The binder covers a face of the target built mostly from helices. One edge of that face carries several acidic side chains, its middle mixes a lysine with greasy residues, and its far end is a hydrophobic patch containing aromatic rings. The target is a DUF1059 domain-containing protein from Psychromonas, and the sequence shown may be only one domain of it.

Target sequence: MKTMTCRQLGGACEQSFQGETLEEIIEQNKLHIVEMMMQQDEQHIEAARKVKVLMEDSEAKRAWFANKQQLFDELPED

The binder is a nanobody, a single antibody domain that usually holds its target with three variable loops, CDR1, CDR2 and CDR3. Residues are numbered sequentially along each chain as shown.

Starting nanobody: QVQLQESGGGLVQAGGSLRLSCAKSGRTDSLDVMGWFRQAPGKEREFVAAISLRLGITNYADSVKGRFTILRDKGMNTAYLQMNSLEPEDTAVYYCAAFDLGPFGLHVKIFWGQGTQVTVSS

Predicted complex (target, then binder):
Amino acid sequence: MKTMTCRQLGGACEQSFQGETLEEIIEQNKLHIVEMMMQQDEQHIEAARKVKVLMEDSEAKRAWFANKQQLFDELPED
Amino acid sequence: QVQLQESGGGLVQAGGSLRLSCAKSGRTDSLDVMGWFRQAPGKEREFVAAISLRLGITNYADSVKGRFTILRDKGMNTAYLQMNSLEPEDTAVYYCAAFDLGPFGLHVKIFWGQGTQVTVSS
Repeated sequence: MKTMTCRQLGGACEQSFQGETLEEIIEQNKLHIVEMMMQQDEQHIEAARKVKVLMEDSEAKRAWFANKQQLFDELPED
Repeated sequence: QVQLQESGGGLVQAGGSLRLSCAKSGRTDSLDVMGWFRQAPGKEREFVAAISLRLGITNYADSVKGRFTILRDKGMNTAYLQMNSLEPEDTAVYYCAAFDLGPFGLHVKIFWGQGTQVTVSS
């Protein structure tokens, strides 16, 4: 079990998520982002916009994911 | 091309229960989250609950935690909202939504249902 935050995943806040895999943590963050975007939280909307622009480049997308996987792998167990 | 069909709304006394259903159809293979939102008269549409279709991970608005449960079927074509301990303040039109968020949670595309009325009388 490891812990990552919304900000570490490209978001805007310190909301934390726990999971055995990066996939589980990303899925929790997706649900958090749905809530924040639909509440019109401007910080989360702006953060999502910046990440979306970066993801239009396929090389940048792969690098972003690889970076998050490496960060997860290097984290200590909770 | 994506269609969402809600059902299960109605009139219920306070303290009662209802189950809403939402079936998705059409080109839905890329959809990865389904959720429920509600809008009371004169208010903005607000988040109620969402579920990851692949992993079944859930999130709830604070106002409904412990009373509402979002579920999905194994075919991943239908989401349900079990609403228990209903209060008059839960009265609203309930909308199903489906999301194509992509692998990183980017807000890509939202599909909305037409809504179903839930009325809770005191």

All structures and outcomes below are what a structure prediction model expects, not measurements, and real binding may differ.

In the starting model, CDR2 faced the acidic edge: the binder's Arg54 paired with the target's Glu23, Ser52 hydrogen-bonded to Glu27, and Leu55 lay across Glu23, Glu24 and Glu27. In CDR1, Asp32 formed a salt bridge with the target's Lys30. CDR3 reached the greasy end, with Phe104 against the target's Met55, Trp64 and Phe65, and Leu106 against Ala48, Val51, Lys52 and Met55. Each round below tried one or two mutations on the running best, the strongest design so far by prediction.

The first round's mutation was Val33 to Leu, in CDR1. The valine had rested against the target's Leu31. The leucine design came out behind in the prediction, so the starting design remained the running best. The model could not place the new side chain with any certainty, so the contacts do not explain the drop.

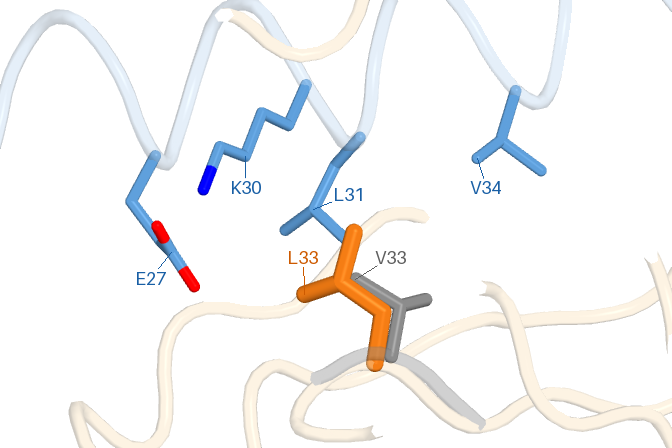
Val33 to Leu, with the old side chain in gray, the new one in orange, and the target's Glu27, Lys30, Leu31 and Val34 in blue. In every panel, a dashed line is a polar contact in that particular model; the discussion ignores those that don't recur across predictions.

The next round paired two CDR3 mutations, Phe99 to Ala and His107 to Pro. Phe99 had sat against the target's Val34, while His107 only grazed Lys52. Predicted affinity held about level, and the running best was kept. Ala99 made only slight contact with Val34, whereas Pro107 now lay against Lys52. A loss at one position may have been offset at the other, but with both changed at once, neither effect can be separated.

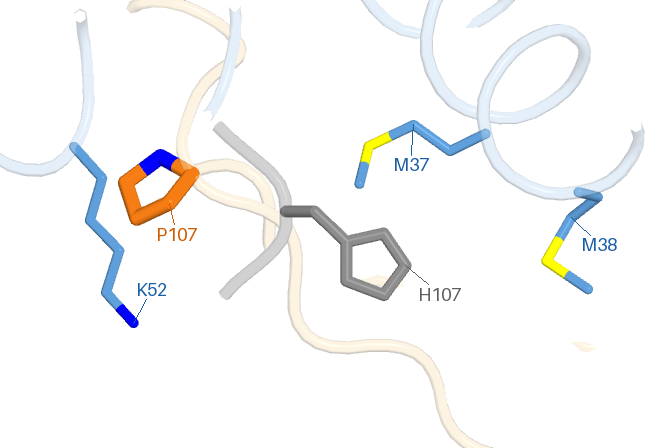
His107 to Pro, shown with the target's Met37, Met38 and Lys52.

Round three turned to CDR2 with Ser52 to Arg. The serine had hydrogen-bonded to the target's Glu27. Predicted affinity fell, and the mutation was dropped. Arg52 did form a salt bridge with Glu27, but it also put its positive charge near the target's Lys30. The whole pose shifted, and the binder's Arg54 lost its salt bridge with Glu23. Repulsion from Lys30, together with the larger side chain, probably outweighed the new pairing.

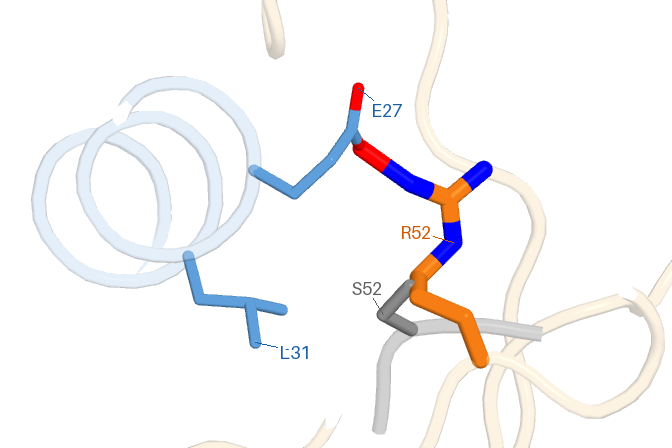
Ser52 to Arg, shown with the target's Glu27 and Leu31.

His107 came up again, this time alone, as His107 to Phe. In the running best it still did little more than graze the target's Lys52. The prediction showed no real change, and the histidine stayed. Phe107 settled into no lasting contact with the target, which fits the flat result: a large ring probably adds little if it finds no surface to cover.

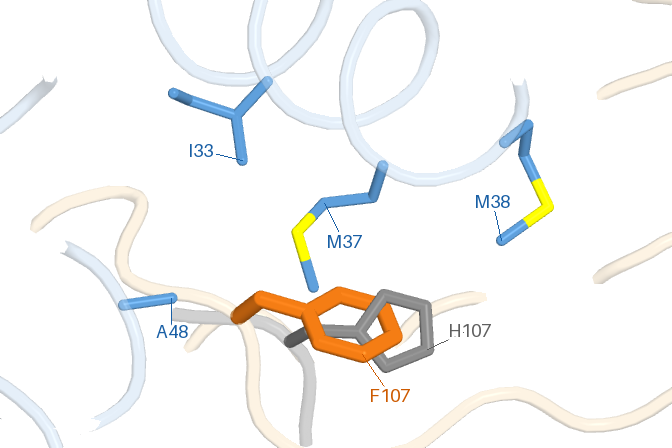
His107 to Phe, shown with the target's Ile33, Met37, Met38 and Ala48.

Round five changed Leu106 to Trp, near the end of CDR3. The leucine had covered the target's Ala48, Val51, Lys52 and Met55. This design came out ahead in the prediction and became the new running best. Trp106 reached a broader stretch of the target, including Cys6, Gly10, Gly11, Ile33, Met37, His44, Ala48 and Val51, and its side chain hydrogen-bonded to the backbone of Leu9. The likely reason is size: a large aromatic side chain can bury more of a greasy surface than leucine can.

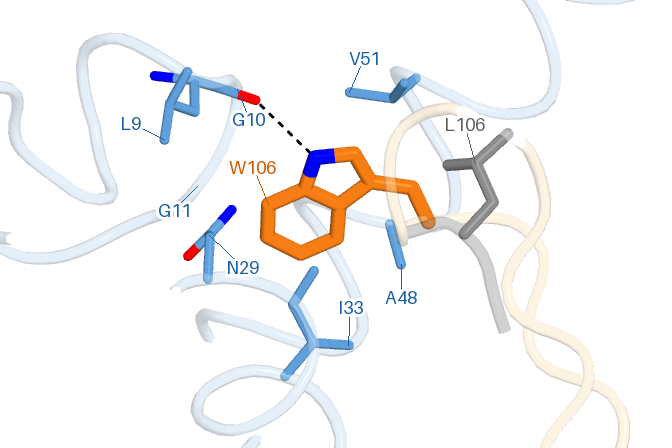
Leu106 to Trp, shown with the target's Leu9, Gly10, Gly11, Asn29, Ile33, Ala48 and Val51.

With Trp106 in place, the next mutation was Ile57 to Leu in CDR2. The isoleucine had touched the target's Gln28 and Leu31. Predicted affinity barely moved, and Ile57 was retained. Leu57 kept Gln28 but exchanged Leu31 for Glu27. The two side chains are similar in size and greasiness, which may be why the swap made so little difference.

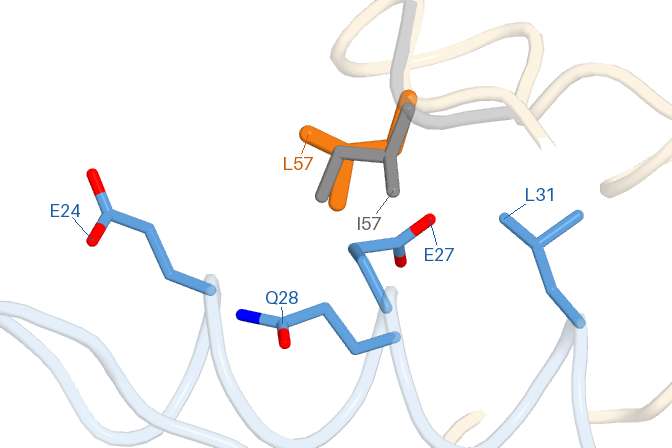
Ile57 to Leu, shown with the target's Glu24, Glu27, Gln28 and Leu31.

Gly105 to Tyr followed, in CDR3. The glycine had only skimmed the target's Lys30 and Ile33. The outcome was about even, so the running best stood. Tyr105 made a hydrogen bond to the target's Asn29 and lay against Asn29 and Ile33. Meanwhile, the backbone hydrogen bond from the binder's Gly102 to Lys30 disappeared, as did Trp106's contact with Met37. The gains and losses may simply have cancelled.

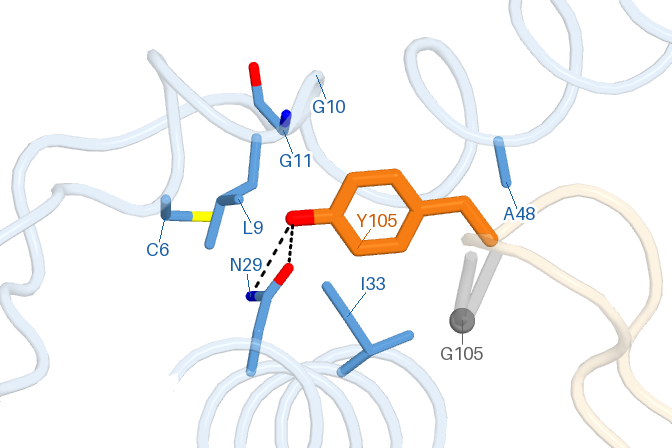
Gly105 to Tyr, with the old binder laid onto the new pose and the target's Cys6, Leu9, Gly10, Gly11, Asn29, Ile33 and Ala48 shown.

Round eight tested a conservative mutation in CDR1, Asp32 to Glu. The aspartate had both paired with the target's Lys30 and rested against it. The prediction placed the glutamate design behind, and Asp32 was kept. Glu32 preserved the salt bridge but not the closer packing, and Gly102 again lost its backbone hydrogen bond to Lys30. The charge was unchanged, so the extra length is the likelier culprit.

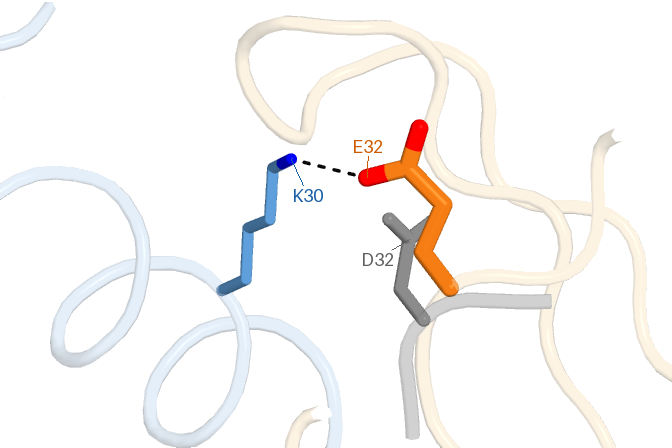
Asp32 to Glu, shown with the target's Lys30.

Attention then moved to Phe104 in CDR3, mutated to Leu. The phenylalanine had lain among the target's Met55, Lys61, Trp64 and Phe65. Predicted affinity fell, and the running best was unchanged. Leu104 held on to Met55, Trp64 and Phe65 but lost Lys61, while the binder's Trp106 gave up its hydrogen bond to the backbone of Leu9. A smaller side chain without a ring probably fills this aromatic patch less well.

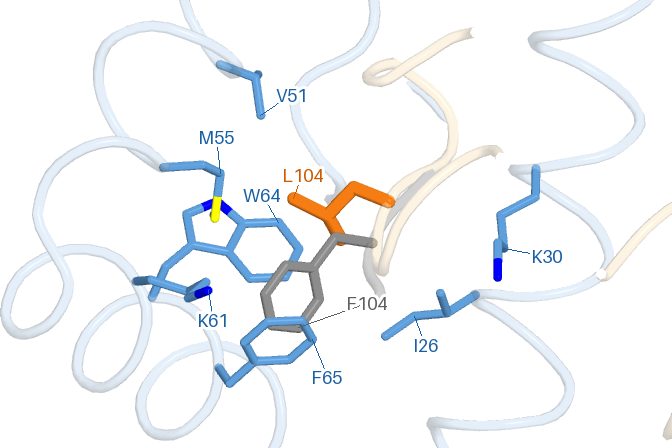
Phe104 to Leu, shown with the target's Ile26, Lys30, Val51, Met55, Lys61, Trp64 and Phe65.

Round ten combined Val33 to Pro with Phe104 to Gly. By now Val33 touched the target's Leu31 and Val34, and Phe104 still occupied the aromatic patch. The pair came out behind in the prediction and was not carried forward. Pro33 kept only Leu31, Gly104 was left with faint contacts, and the binder's Asp32 lost its salt bridge with Lys30. Removing the whole aromatic side chain at 104 probably hurt, though the proline's share cannot be separated.

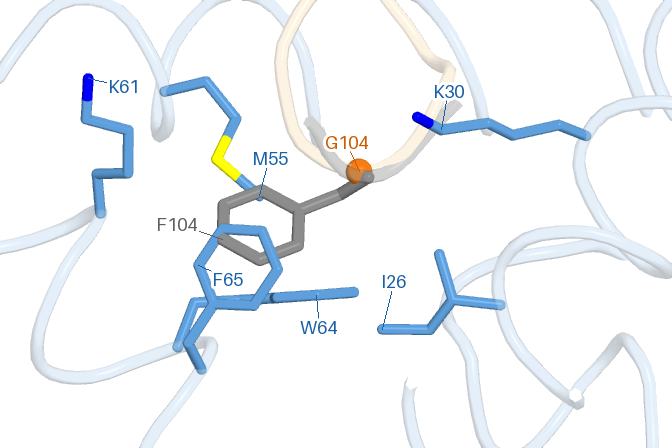
Phe104 to Gly, shown with the target's Ile26, Lys30, Met55, Lys61, Trp64 and Phe65.

Another pair came next: Val33 to Ala in CDR1 and Ile110 to Met near the end of CDR3. Val33 had the contacts just described, while Ile110 scarcely met the target's Met38. Predicted affinity rose, and both mutations entered the running best. Yet Ala33 made no lasting contact, and Met110 made only light ones with Val34 and Met38. The pose shifted: Asp32 lost its salt bridge with Lys30, while the side chain of the binder's Asn59 gained a hydrogen bond to the backbone of Leu31. These mixed changes do not clearly explain the improvement, and neither mutation can claim it alone.

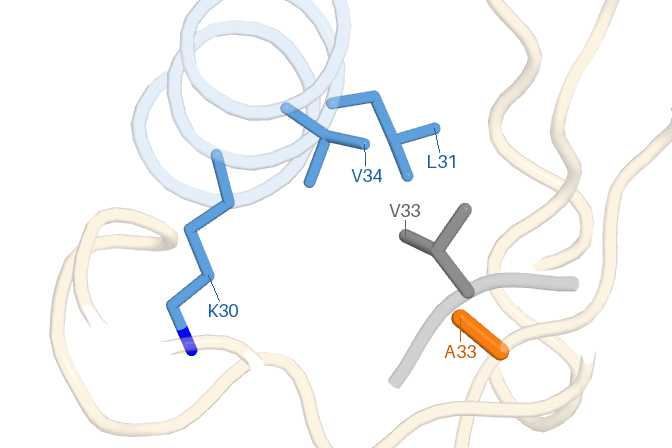
Val33 to Ala, shown with the target's Lys30, Leu31 and Val34.

In the new running best, Leu101 of CDR3 lay against the target's Lys30 and Leu31. The mutation was Leu101 to His. Predicted affinity fell by a wide margin, so Leu101 stayed. His101 hydrogen-bonded to Glu27 and still touched Lys30, but it lost Leu31. A polar ring is probably a poor substitute for a greasy side chain here, even with a hydrogen bond in return.

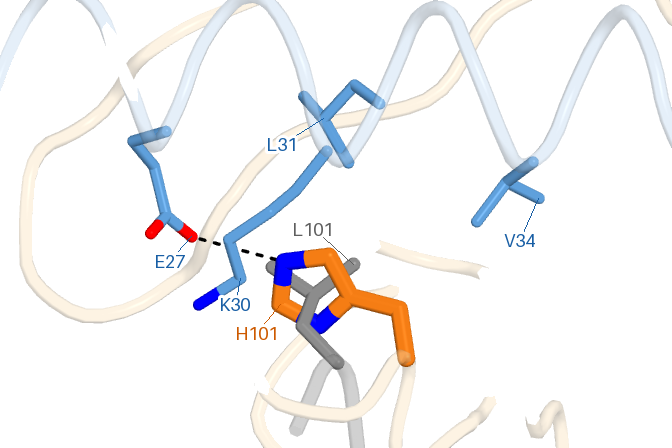
Leu101 to His, shown with the target's Glu27, Lys30, Leu31 and Val34.

Ser52 returned in round thirteen, now mutated to Asp. The serine both touched the target's Glu27 and hydrogen-bonded to it. The aspartate design finished far behind in the prediction, and the serine was kept. Asp52 remained beside Glu27, but without the hydrogen bond and with two negative charges close together. Their repulsion is the likely cause.

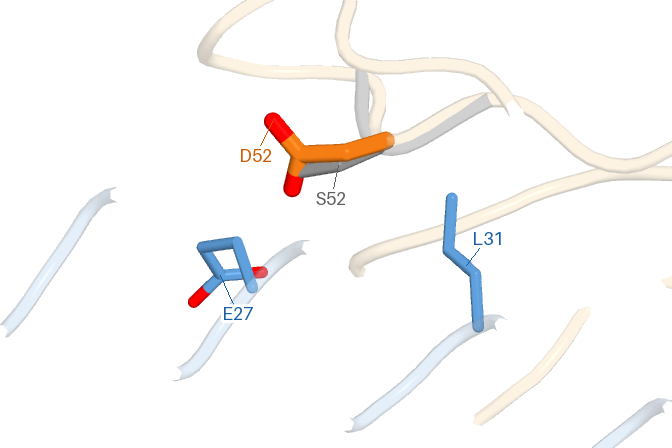
Ser52 to Asp, shown with the target's Glu27 and Leu31.

Next came Leu55 to His, also in CDR2, where the leucine had rested on the target's Glu23 and Glu27. This, too, brought a large fall in predicted affinity, and the running best did not change. His55 kept both neighbors and added a hydrogen bond to Glu23, but the binder's Arg54 lost its salt bridge with that same glutamate. The new bond may have come at the expense of the stronger charge pairing.

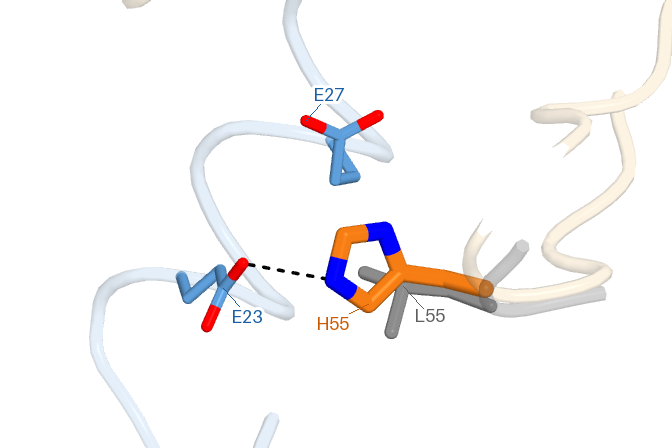
Leu55 to His, shown with the target's Glu23 and Glu27.

Round fifteen brought a third mutation at position 107, His107 to Ile. The histidine now lay against the target's Lys52. Predicted affinity rose, and Ile107 joined the running best. It left Lys52 and settled against Met38, although the binder's Gly102 lost its backbone hydrogen bond to Lys30. A greasy side chain meeting a greasy methionine probably suits this spot better than histidine beside a lysine.

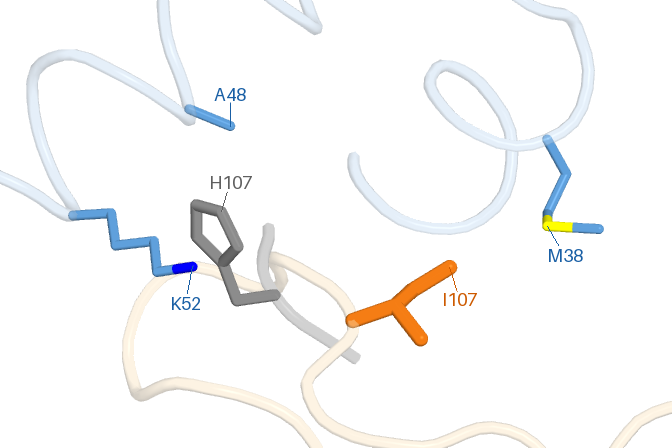
His107 to Ile, shown with the target's Met38, Ala48 and Lys52.

Asp32 to Ser and Ile57 to Asn were then tried together. Asp32 was by this point only lightly in touch with the target's Lys30, while Ile57 lay over Glu24, Glu27 and Gln28. The result was close to a tie, and neither mutation was adopted. Ser32 made no lasting contact, and Asn57 kept Glu27 and Gln28 but lost Glu24. The binder's Arg54 gained a salt bridge with Glu27, which may have helped to balance the losses.

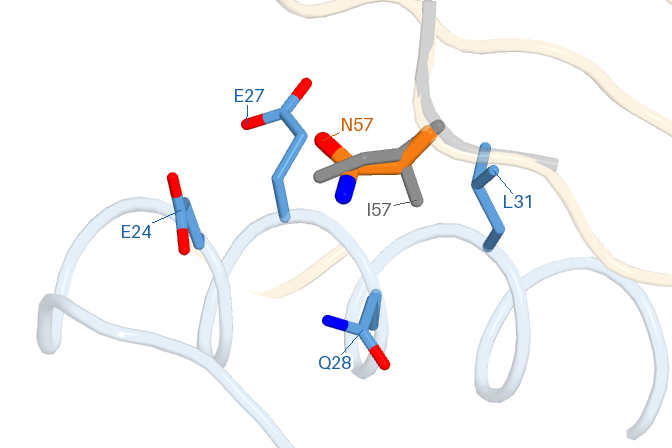
Ile57 to Asn, shown with the target's Glu24, Glu27, Gln28 and Leu31.

Gly102 to Ser was the next mutation, in CDR3, at a glycine that only just reached the target's Lys30. The design came out behind in the prediction, and the glycine remained. Ser102 met Lys30 no more firmly, but the binder's Trp106 lost Val51 and Met55 and moved onto Ala48 and Arg49. Even a small added side chain may have disturbed the loop that positions the tryptophan.

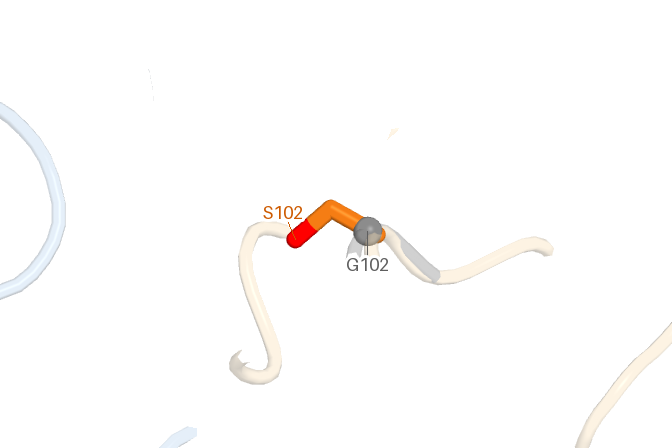
Gly102 to Ser, with no target residue close enough to be drawn.

Then came Ile57 to Phe, at the CDR2 position that touched the target's Glu24, Glu27 and Gln28. Predicted affinity was essentially unchanged, and Ile57 stayed. Phe57 kept all three contacts, while the binder's Ser52 lost its hydrogen bond to Glu27. The larger ring gained no new partner of its own, which may be why it brought no advantage.

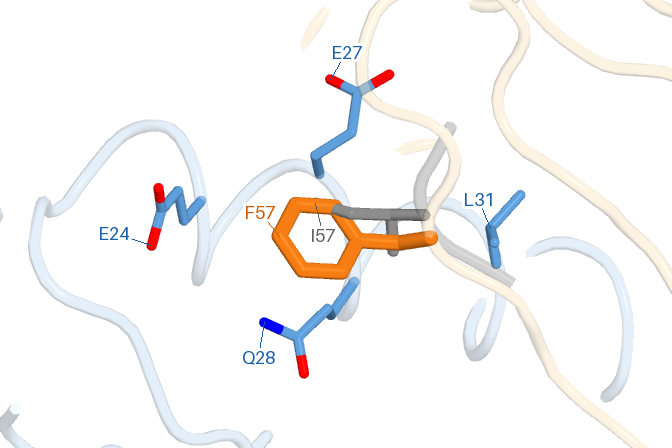
Ile57 to Phe, shown with the target's Glu24, Glu27, Gln28 and Leu31.

The overall best was therefore the running best from the His107 to Ile round. It carries Val33 to Ala, Leu106 to Trp, His107 to Ile and Ile110 to Met, and its predicted affinity is far above that of the starting design.

Final nanobody: QVQLQESGGGLVQAGGSLRLSCAKSGRTDSLDAMGWFRQAPGKEREFVAAISLRLGITNYADSVKGRFTILRDKGMNTAYLQMNSLEPEDTAVYYCAAFDLGPFGWIVKMFWGQGTQVTVSS

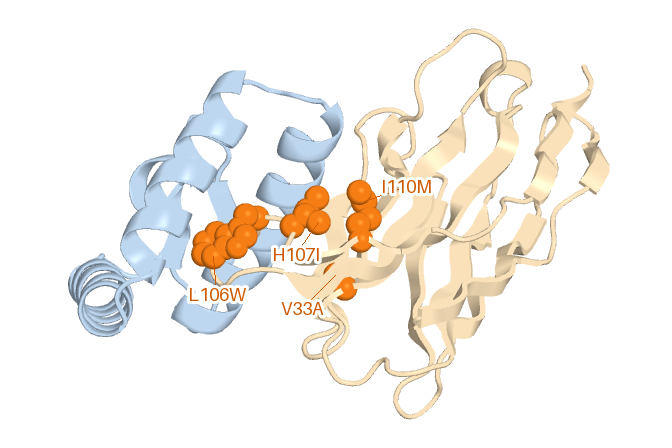
The whole final complex, with the target in pale blue, the binder in pale orange, and the side chains that differ from the start as orange spheres.

The predictions favor a binder that fills this target's greasy end and treats its acidic edge with care. At 106, a large aromatic side chain is favored: tryptophan, modelled against the target's Met37, Val51, Lys52 and Met55, did better than leucine. Position 104 appears to need phenylalanine, since leucine fell behind, as did glycine when paired with a change at 33. Position 101 calls for a greasy side chain such as leucine, and histidine was a costly replacement. At 107, isoleucine against Met38 came out ahead of histidine, while phenylalanine, and proline in a pair, brought no gain in the starting design.

Along the acidic edge, position 52 favors a small, neutral, polar serine. Arginine was worse there and aspartate much worse, so a full charge of either sign is best avoided. Leu55 is also worth keeping, as is the pairing of Arg54 with Glu23, though Arg54 itself was never changed. Gly102 seems best left without a side chain. Position 57 is forgiving: leucine and phenylalanine changed little, nor did asparagine alongside a change at 32.

Some lessons remain open. Alanine at 33 and methionine at 110 helped only as a pair, while leucine at 33 was unfavorable. Glutamate at 32 was worse while Asp32 still paired with Lys30, but serine there, tested with asparagine at 57, cost little once that pairing had gone. Above all, a new hydrogen bond or salt bridge did not guarantee a better prediction: what the rest of the interface gave up mattered too.